Engineer: A tryptophan sits on a helix in the middle of this site on 50S ribosomal protein L18, from flowering plants.

The target is MSLAKRYVLRLFISLKYVTANVVDRQSGRVVVTASSVEKPLRDGLECGRTCNAKAAAAVGEVLAMRIKVDGLAREPIHAAAAKEIEKKGFKNRTKVWAILNALRNHGVNLHIDDDGDHRPHV

The starting nanobody, numbered sequentially along its chain, is QVQLVQSGGGLVQAGGSLRLSCAASVRISSIFAMGWYRQAPGKQRELVADILRRGKGAYADSGKGRFTISRDNAKNTVYLQMNRLKPEDTAVYYCHAFFSSPSLGEAWGQGTQVTVSS

A model of the two together, with the target as the first chain:
């Protein structure tokens, strides 16, 4: 039996950089990555900023292309979007949305995890 | 084909209030998140507030303490209550929905103008 959520999206958003990784939980390795500070993405950033919403969208678009090239186009990729959004603070929510929208618009099979994890306090 | 139909908005004096509405053509409980963006002339579209299906509203600094986002699942509607409006709040406001299902994607409302005069 394979893992129910084999491929997971992990986002790293700082004041200067945006990086998105696909992690294969079966191997524990990052199998696809894209970052706003890579030369191909930097050359396309007209505002000169590598951490704004345009940079985040570009990261998502490049990640989607690389997912397809690596043969993962039809594989479910799971995102704990509620955790990412709430953890990263409001200033970064636009960037998270930009990445998720770009992945979906470019055909990635992106599954948004339900945030209904109910845990009794006892 | 999810549709988001916006209502509310218009012209108001500084210090006034407006309530924007966004009605969805599907059950709002199937929507992972809804939010409001705004775009002033010559500026980038910016997130003003959002609300996750099971979360509280969250707000940009520009509207914190003045704006309230809420959802009414029975009416399939999300609201943005805007109090103590300032001329800087003048913009076209857009409702946005992001769905849990990959087949549904996202949806945007048609936009509504909010104009705050001094």
């Amino acid at each position: 039996m394979s893992l129910a959520k084999r491929y997971v999206l992990r986002l790293f958003i700082s004041l200067k950089y945006v990086t998105a990784n696909v992690v294969d939980r079966q191997s524990g390795r990052v199998v696809v990555t894209a970052s706003s500070v890579e030369k191909p993405l930097r050359d396309g950033l007209e505002c000169g900023r590598t951490c704004n919403a345009k940079a985040a969208a570009a990261v998502g678009e490049v990640l989607a292309m690389r997912i397809k090239v690596d043969g993962l186009a039809r594989e479910p990729i799971h995102a704990a979007a509620a955790k990412e959004i709430e953890k990263k603070g409001f200033k970064n929510r636009t960037k998270v949305w930009a990445i998720l929208n770009a992945l979906r618009n470019h055909g990635v099979n992106l599954h948004i995890d339900d945030d209904g994890d109910h845990r009794p306090h006892v | 084909q999810v549709q988001l139909v916006q209502s509310g908005g218009g012209l108001v004096q500084a210090g006034g209030s407006l309530r924007l509405s966004c009605a969805a053509s599907v059950r709002i409980s199937s929507i992972f998140a809804m939010g409001w963006y705004r775009q002033a002339p010559g500026k980038q579209r910016e997130l003003v507030a959002d609300i996750l299906r099971r979360g509280k509203g969250a707000y940009a600094d520009s509207g914190k303490g003045r704006f309230t986002i809420s959802r009414d699942n029975a009416k399939n509607t999300v609201y943005l209550q805007m109090n103590r409006l300032k001329p800087e709040d003048t913009a076209v406001y857009y409702c946005h929905a992001f769905f849990s299902s990959p087949s549904l994607g996202e949806a945007w409302g048609q936009g509504t103008q909010v104009t705050v005069s001094s």

Analyst: All structures and outcomes here come from a model, so they are plausible but untested predictions. That tryptophan, target W97, meets binder F32, A33, D50, L52 and F98. Binder D50 also pairs with target R93, while CDR3 runs past target N101 and R104.

Engineer: What does L52P+Y59E do in CDR2?

Analyst: Predicted binding is unchanged. L52 rests against target A82, E86 and W97, whereas proline only grazes R93, and position 59 skims target F90 either way. That leucine packing seems dispensable here. The starting design remains the current lead.

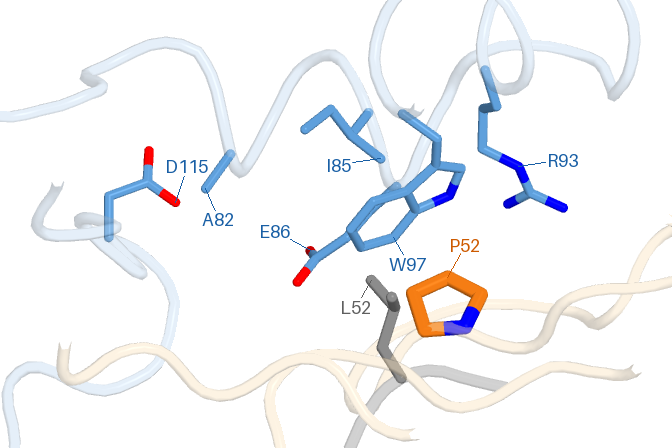
L52P near target A82, E86 and W97, with the old side chain gray, the new one orange and target residues blue. The close-ups each come from a single predicted structure, whose polar contacts are dashed; some don't hold up in repeat predictions, and the text doesn't count them.

Engineer: And F98I+S101A in CDR3?

Analyst: The predicted effect is neutral, so neither swap is kept. F98 touches target W97, L100, N101, R104 and I112, but isoleucine reaches only W97. Binder A101 gains a backbone hydrogen bond to target R104, which may compensate.

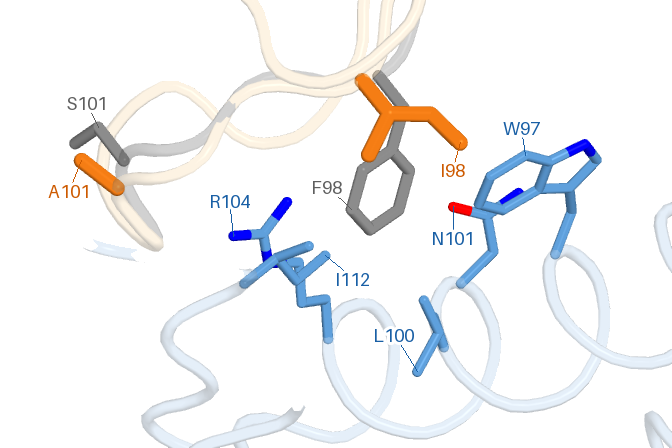
F98I+S101A beside target W97, N101 and R104.

Engineer: How does D50N+F98Y fare?

Analyst: The calculation strongly disfavors it and finds no reliable pose. Asparagine lacks the charge D50 uses to pair with target R93, a plausible cause, though the tyrosine may contribute.

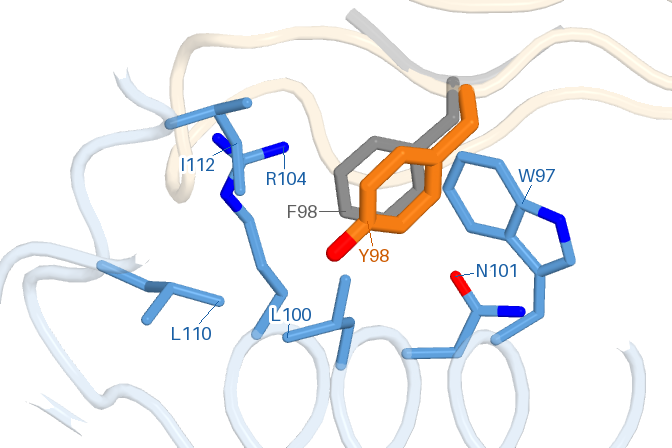
F98Y overlaid on the earlier pose, near target W97, L100 and I112.

Engineer: What about S100V+L104R in CDR3?

Analyst: Predicted binding is improved, and this mutant becomes the current lead. V100 keeps serine's backbone hydrogen bond to target R104. The binder's new R104 only brushes that arginine, which leucine did not steadily reach. Binder R53 gains a salt bridge to target D115, perhaps helping, but the swapped residues' own contacts explain little.

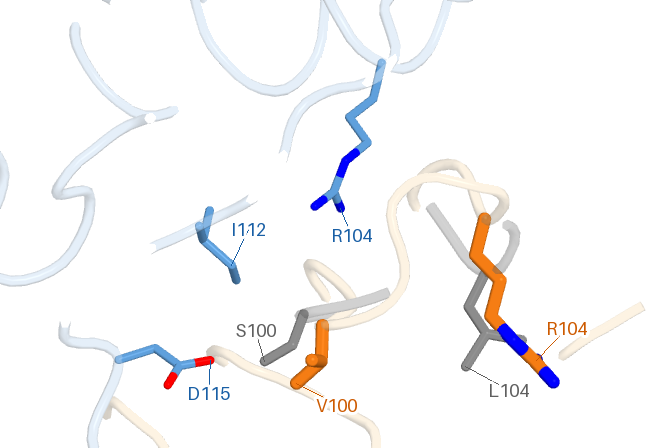
S100V+L104R with target R104, I112 and D115.

Engineer: Suppose we add L52V+R104D.

Analyst: The predicted effect is negative. Valine loses the leucine's packing, binder D104 makes no lasting contact, and the bridge from R53 to target D115 disappears. Since the proline mutant tolerates losing that packing, I suspect the charge reversal, though the swaps are not separated.

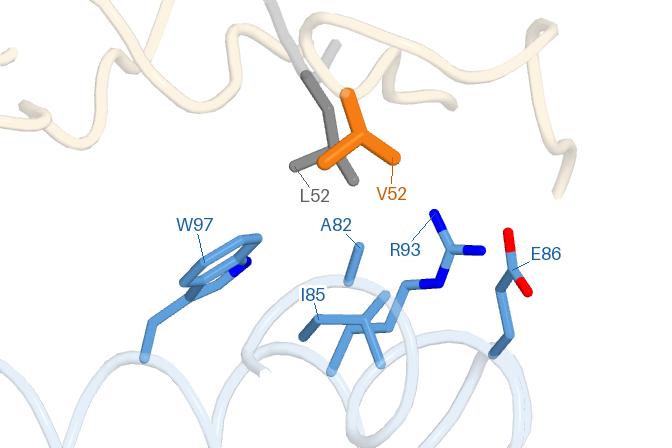
L52V facing target A82, E86 and W97.

Engineer: What happens with F32L+E106H?

Analyst: Predicted binding is sharply reduced. In CDR1, leucine keeps target W97 and I112 and reaches D114, but lets go of A81 and A82. In CDR3, histidine still touches target N101 but lacks glutamate's hydrogen bonds to N101 and N105. Either loss could matter.

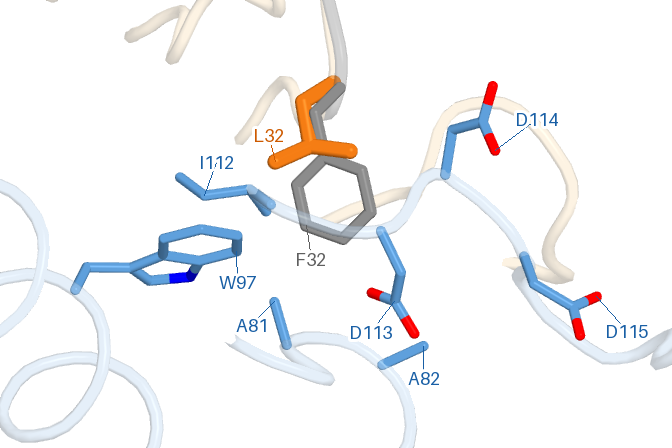
F32L among target A81, A82, W97 and I112.

Engineer: And S29G+D50L?

Analyst: It is heavily disfavored by the calculation, with no dependable pose. Binder S29 has no steady contact to lose, so the likelier cause is leucine, which can neither pair with target R93 nor accept a hydrogen bond from W97.

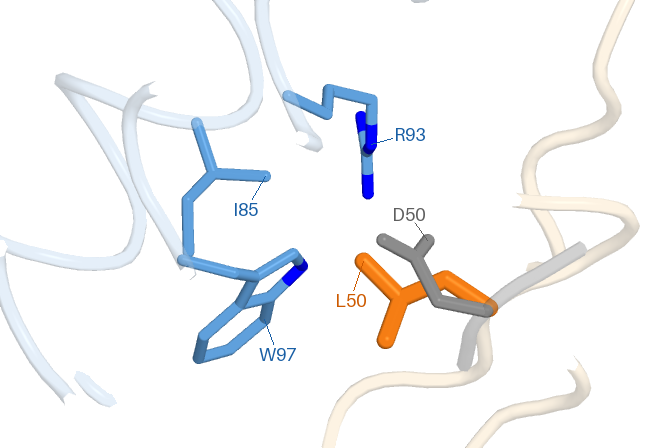
D50L placed on the earlier pose, beside target R93 and W97.

Engineer: What comes of D50P+L52F+R53E+F99R?

Analyst: The predicted effect is strongly negative, and the pose is uncertain. Proline removes the charge facing target R93, and E53 puts an acid where arginine paired with target D115 and D117. With bulk added at binder 52 and charge at 99, no single swap can be blamed.

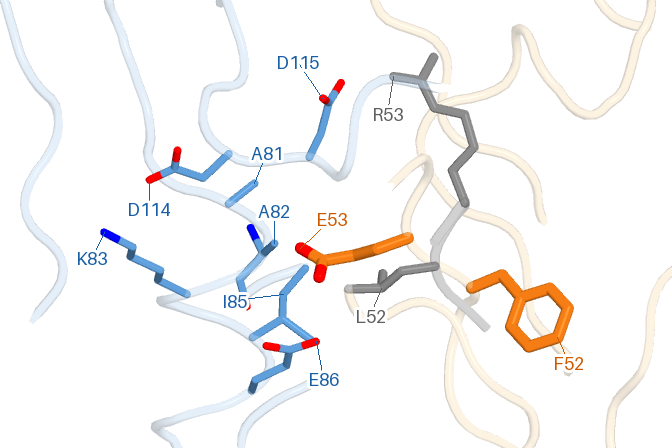
L52F+R53E superimposed on the earlier pose, near target A82, E86 and D115.

Engineer: How about A33S+F98Y?

Analyst: Predicted binding is reduced. Serine still touches target W97, and tyrosine keeps all of phenylalanine's partners while adding a hydrogen bond to the backbone of target L100. However, binder D50 loses its bond to W97, and E106 its bond to target N105. Two new hydroxyls may sit awkwardly on this largely nonpolar patch.

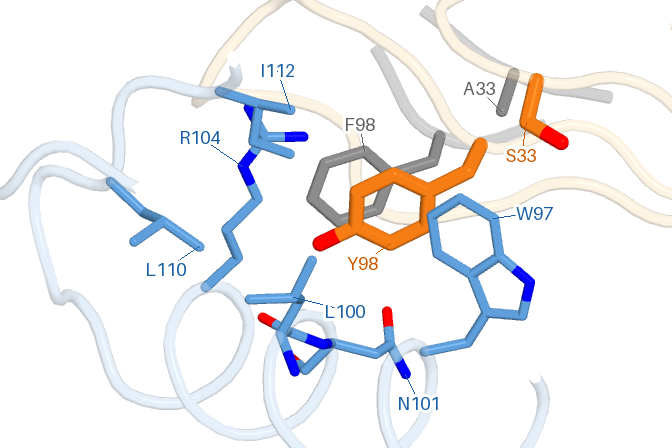
A33S+F98Y around target W97 and L100.

Engineer: Where does D50E+L52M land?

Analyst: The calculation disfavors it by a wide margin and cannot place it confidently. Glutamate keeps the charge but is one carbon longer, so reaching target R93 and W97 may take aspartate's exact length. Methionine's share is unknown.

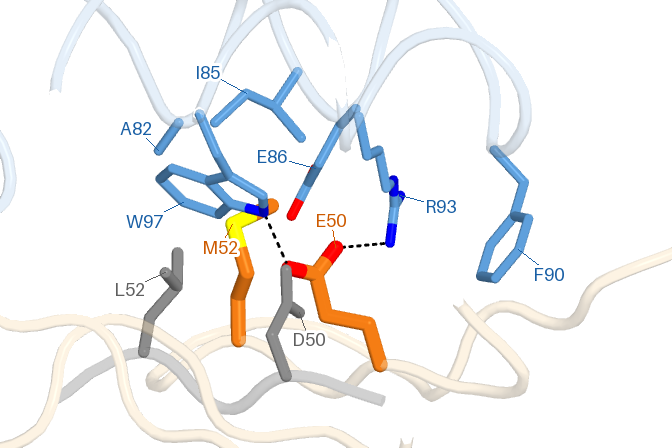
D50E+L52M near target E86, R93 and W97.

Engineer: And F98S+E106K?

Analyst: Predicted binding is greatly reduced, again without a trustworthy pose. Serine gives up the ring covering target W97, L100 and I112. Lysine cannot accept hydrogen bonds from target N101 and N105, and may be repelled by nearby target R104.

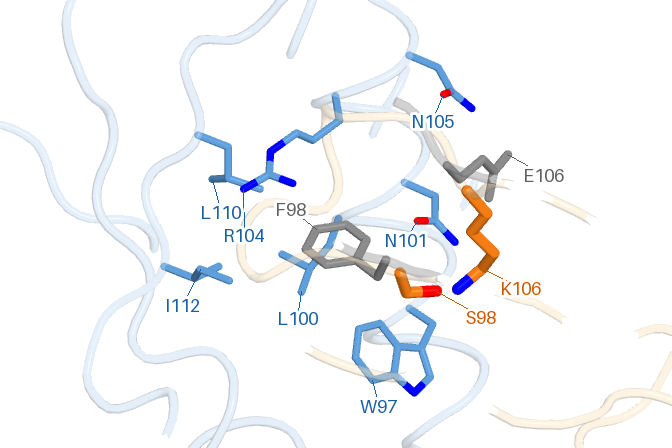
F98S+E106K laid over the earlier pose, by target W97, N101 and N105.

Engineer: What does A33V+F98N give?

Analyst: The predicted effect is negligible, so the current lead stays. Valine touches target W97 as alanine does. Asparagine keeps W97 and trades the ring's other packing for hydrogen bonds to target N101 and R104. Binder Y37 also bonds to target T94, so polar contacts may offset the loss.

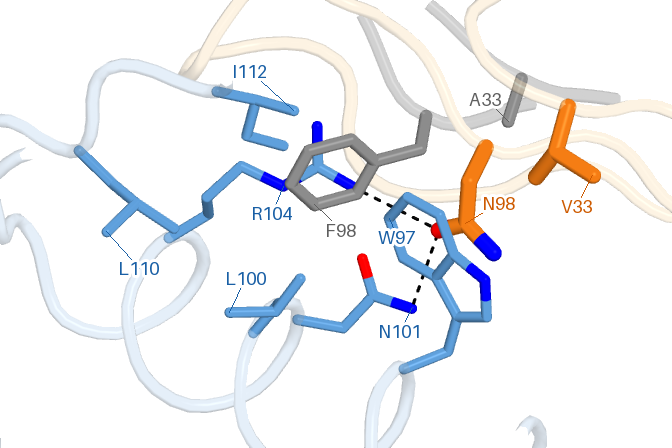
A33V+F98N beside target W97, N101 and R104.

Engineer: And F32Y+F98P?

Analyst: The calculation neither favors nor disfavors it, and it is not kept. Tyrosine holds target W97 and I112 but loses A81 and A82. Proline keeps W97 and makes a backbone hydrogen bond to target N101. Binder F99 now leans on W97 and target R104, possibly making up for lost backbone bonds to that arginine.

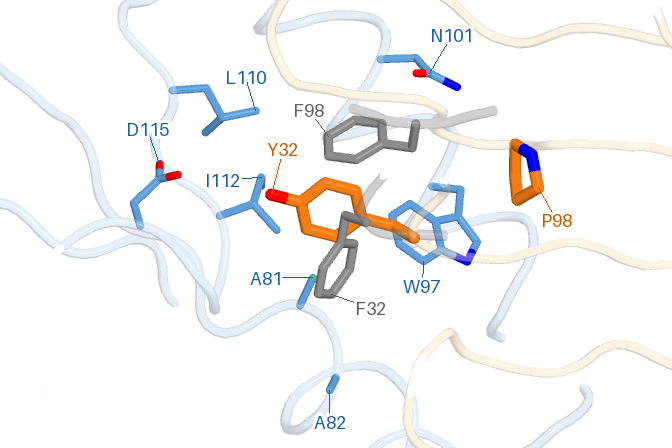
F32Y+F98P with target W97, N101 and I112.

Engineer: What about R54Q+H96Y+F98M+S101D?

Analyst: This mutant is disfavored by the calculation. Y96 hydrogen-bonds to target W97 instead of N101, and M98 loses target N101 and R104. Binder D101 lacks serine's backbone bond to that arginine, while position 54 stays marginal. A looser CDR3 grip could account for the result.

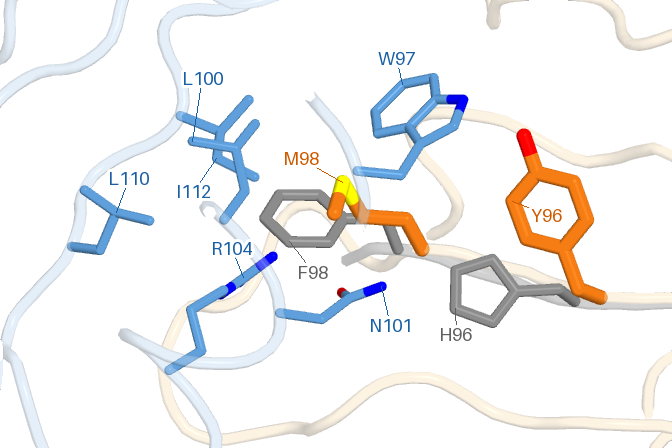
H96Y+F98M near target W97, N101 and R104.

Engineer: How does S30R+R54K+F99W+V100K do?

Analyst: The predicted effect is positive, making it the current lead. K100 exchanges valine's backbone bond to target R104 for one with I112 and adds a salt bridge to D114. W99 keeps its backbone bond to target R104, R30 makes no steady contact, and K54 is peripheral. Lysine beside the acidic tail is a plausible contributor, but the swaps are not isolated.

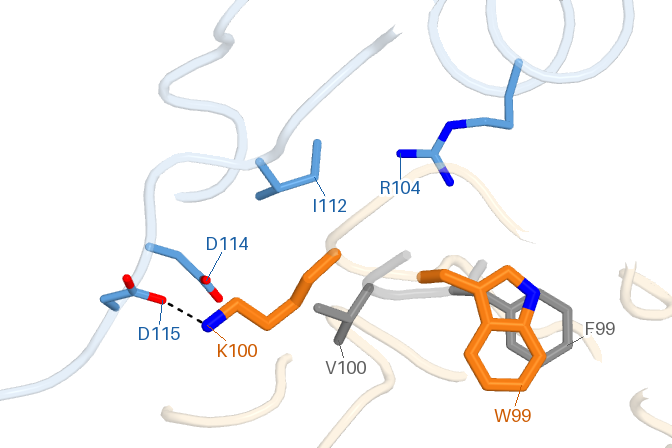
F99W+V100K beside target R104, I112 and D114.

Engineer: And R53S+E106N?

Analyst: The calculation favors it, so both swaps join the current lead. By now binder R53 only grazes target D114 and D115, so serine's lack of contact probably costs little. E106 has also lost its steady contacts, and asparagine restores a hydrogen bond to target N101, which may explain the gain.

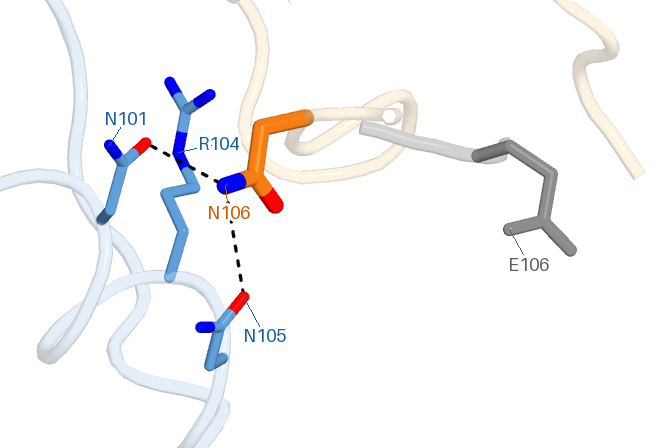
E106N near target N101, R104 and N105, with the old binder laid onto the new pose.

Engineer: What about F32D+D50Y?

Analyst: Predicted binding is severely reduced, and no convincing pose emerges. Aspartate puts a charge where the ring meets target A81, A82, I85, W97 and I112. Tyrosine removes the acid paired with target R93. Both look costly.

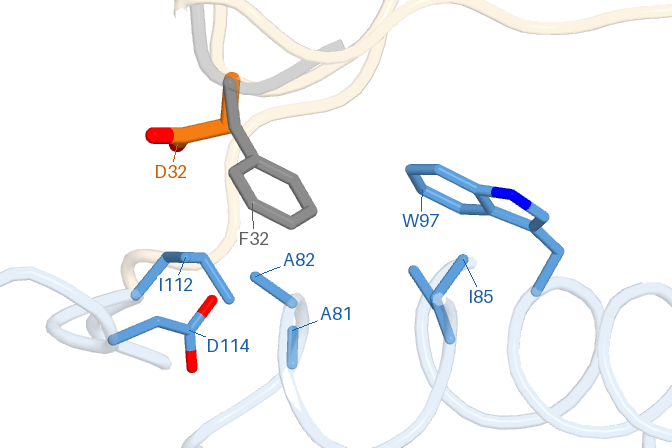
F32D set onto the earlier pose, among target I85, W97 and I112.

Engineer: Which design comes out best overall?

Analyst: The one carrying S30R+R53S+R54K+F99W+S100K+L104R+E106N relative to the start. Its predicted binding is greatly improved, with moderate confidence in the interface.

Its sequence is QVQLVQSGGGLVQAGGSLRLSCAASVRISRIFAMGWYRQAPGKQRELVADILSKGKGAYADSGKGRFTISRDNAKNTVYLQMNRLKPEDTAVYYCHAFWKSPSRGNAWGQGTQVTVSS

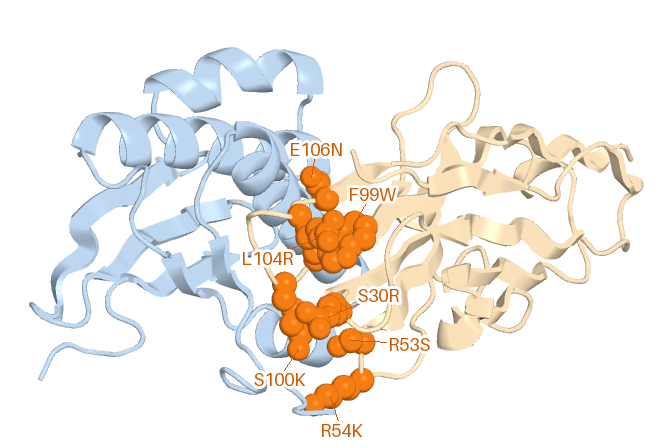
The final complex, with the target pale blue, the binder pale orange and side chains that differ from the start as orange spheres.

Engineer: So what does this target want from a binder?

Analyst: The predictions favor aspartate at binder 50, facing target R93 and W97. Every mutant replacing it loses a reliable pose, although each carries other swaps too. They favor an aromatic ring at 32 against target W97 and I112, with framework L47 and A60 resting on target F90. Phenylalanine at 98 packs broadly, but isoleucine, asparagine and proline are tolerated alongside their partner swaps.

In CDR3, the favored design offers backbone hydrogen bonds to target R104 and I112, and asparagine at 106 for target N101. Lysines at 54 and 100 seem to suit the acidic tail, though their salt bridges vary between models. Avoid replacing D50, and be wary of leucine or aspartate at 32, tyrosine at 98, histidine or lysine at 106, and new acids at 53, 101 or 104, all of which appear only in disfavored combinations.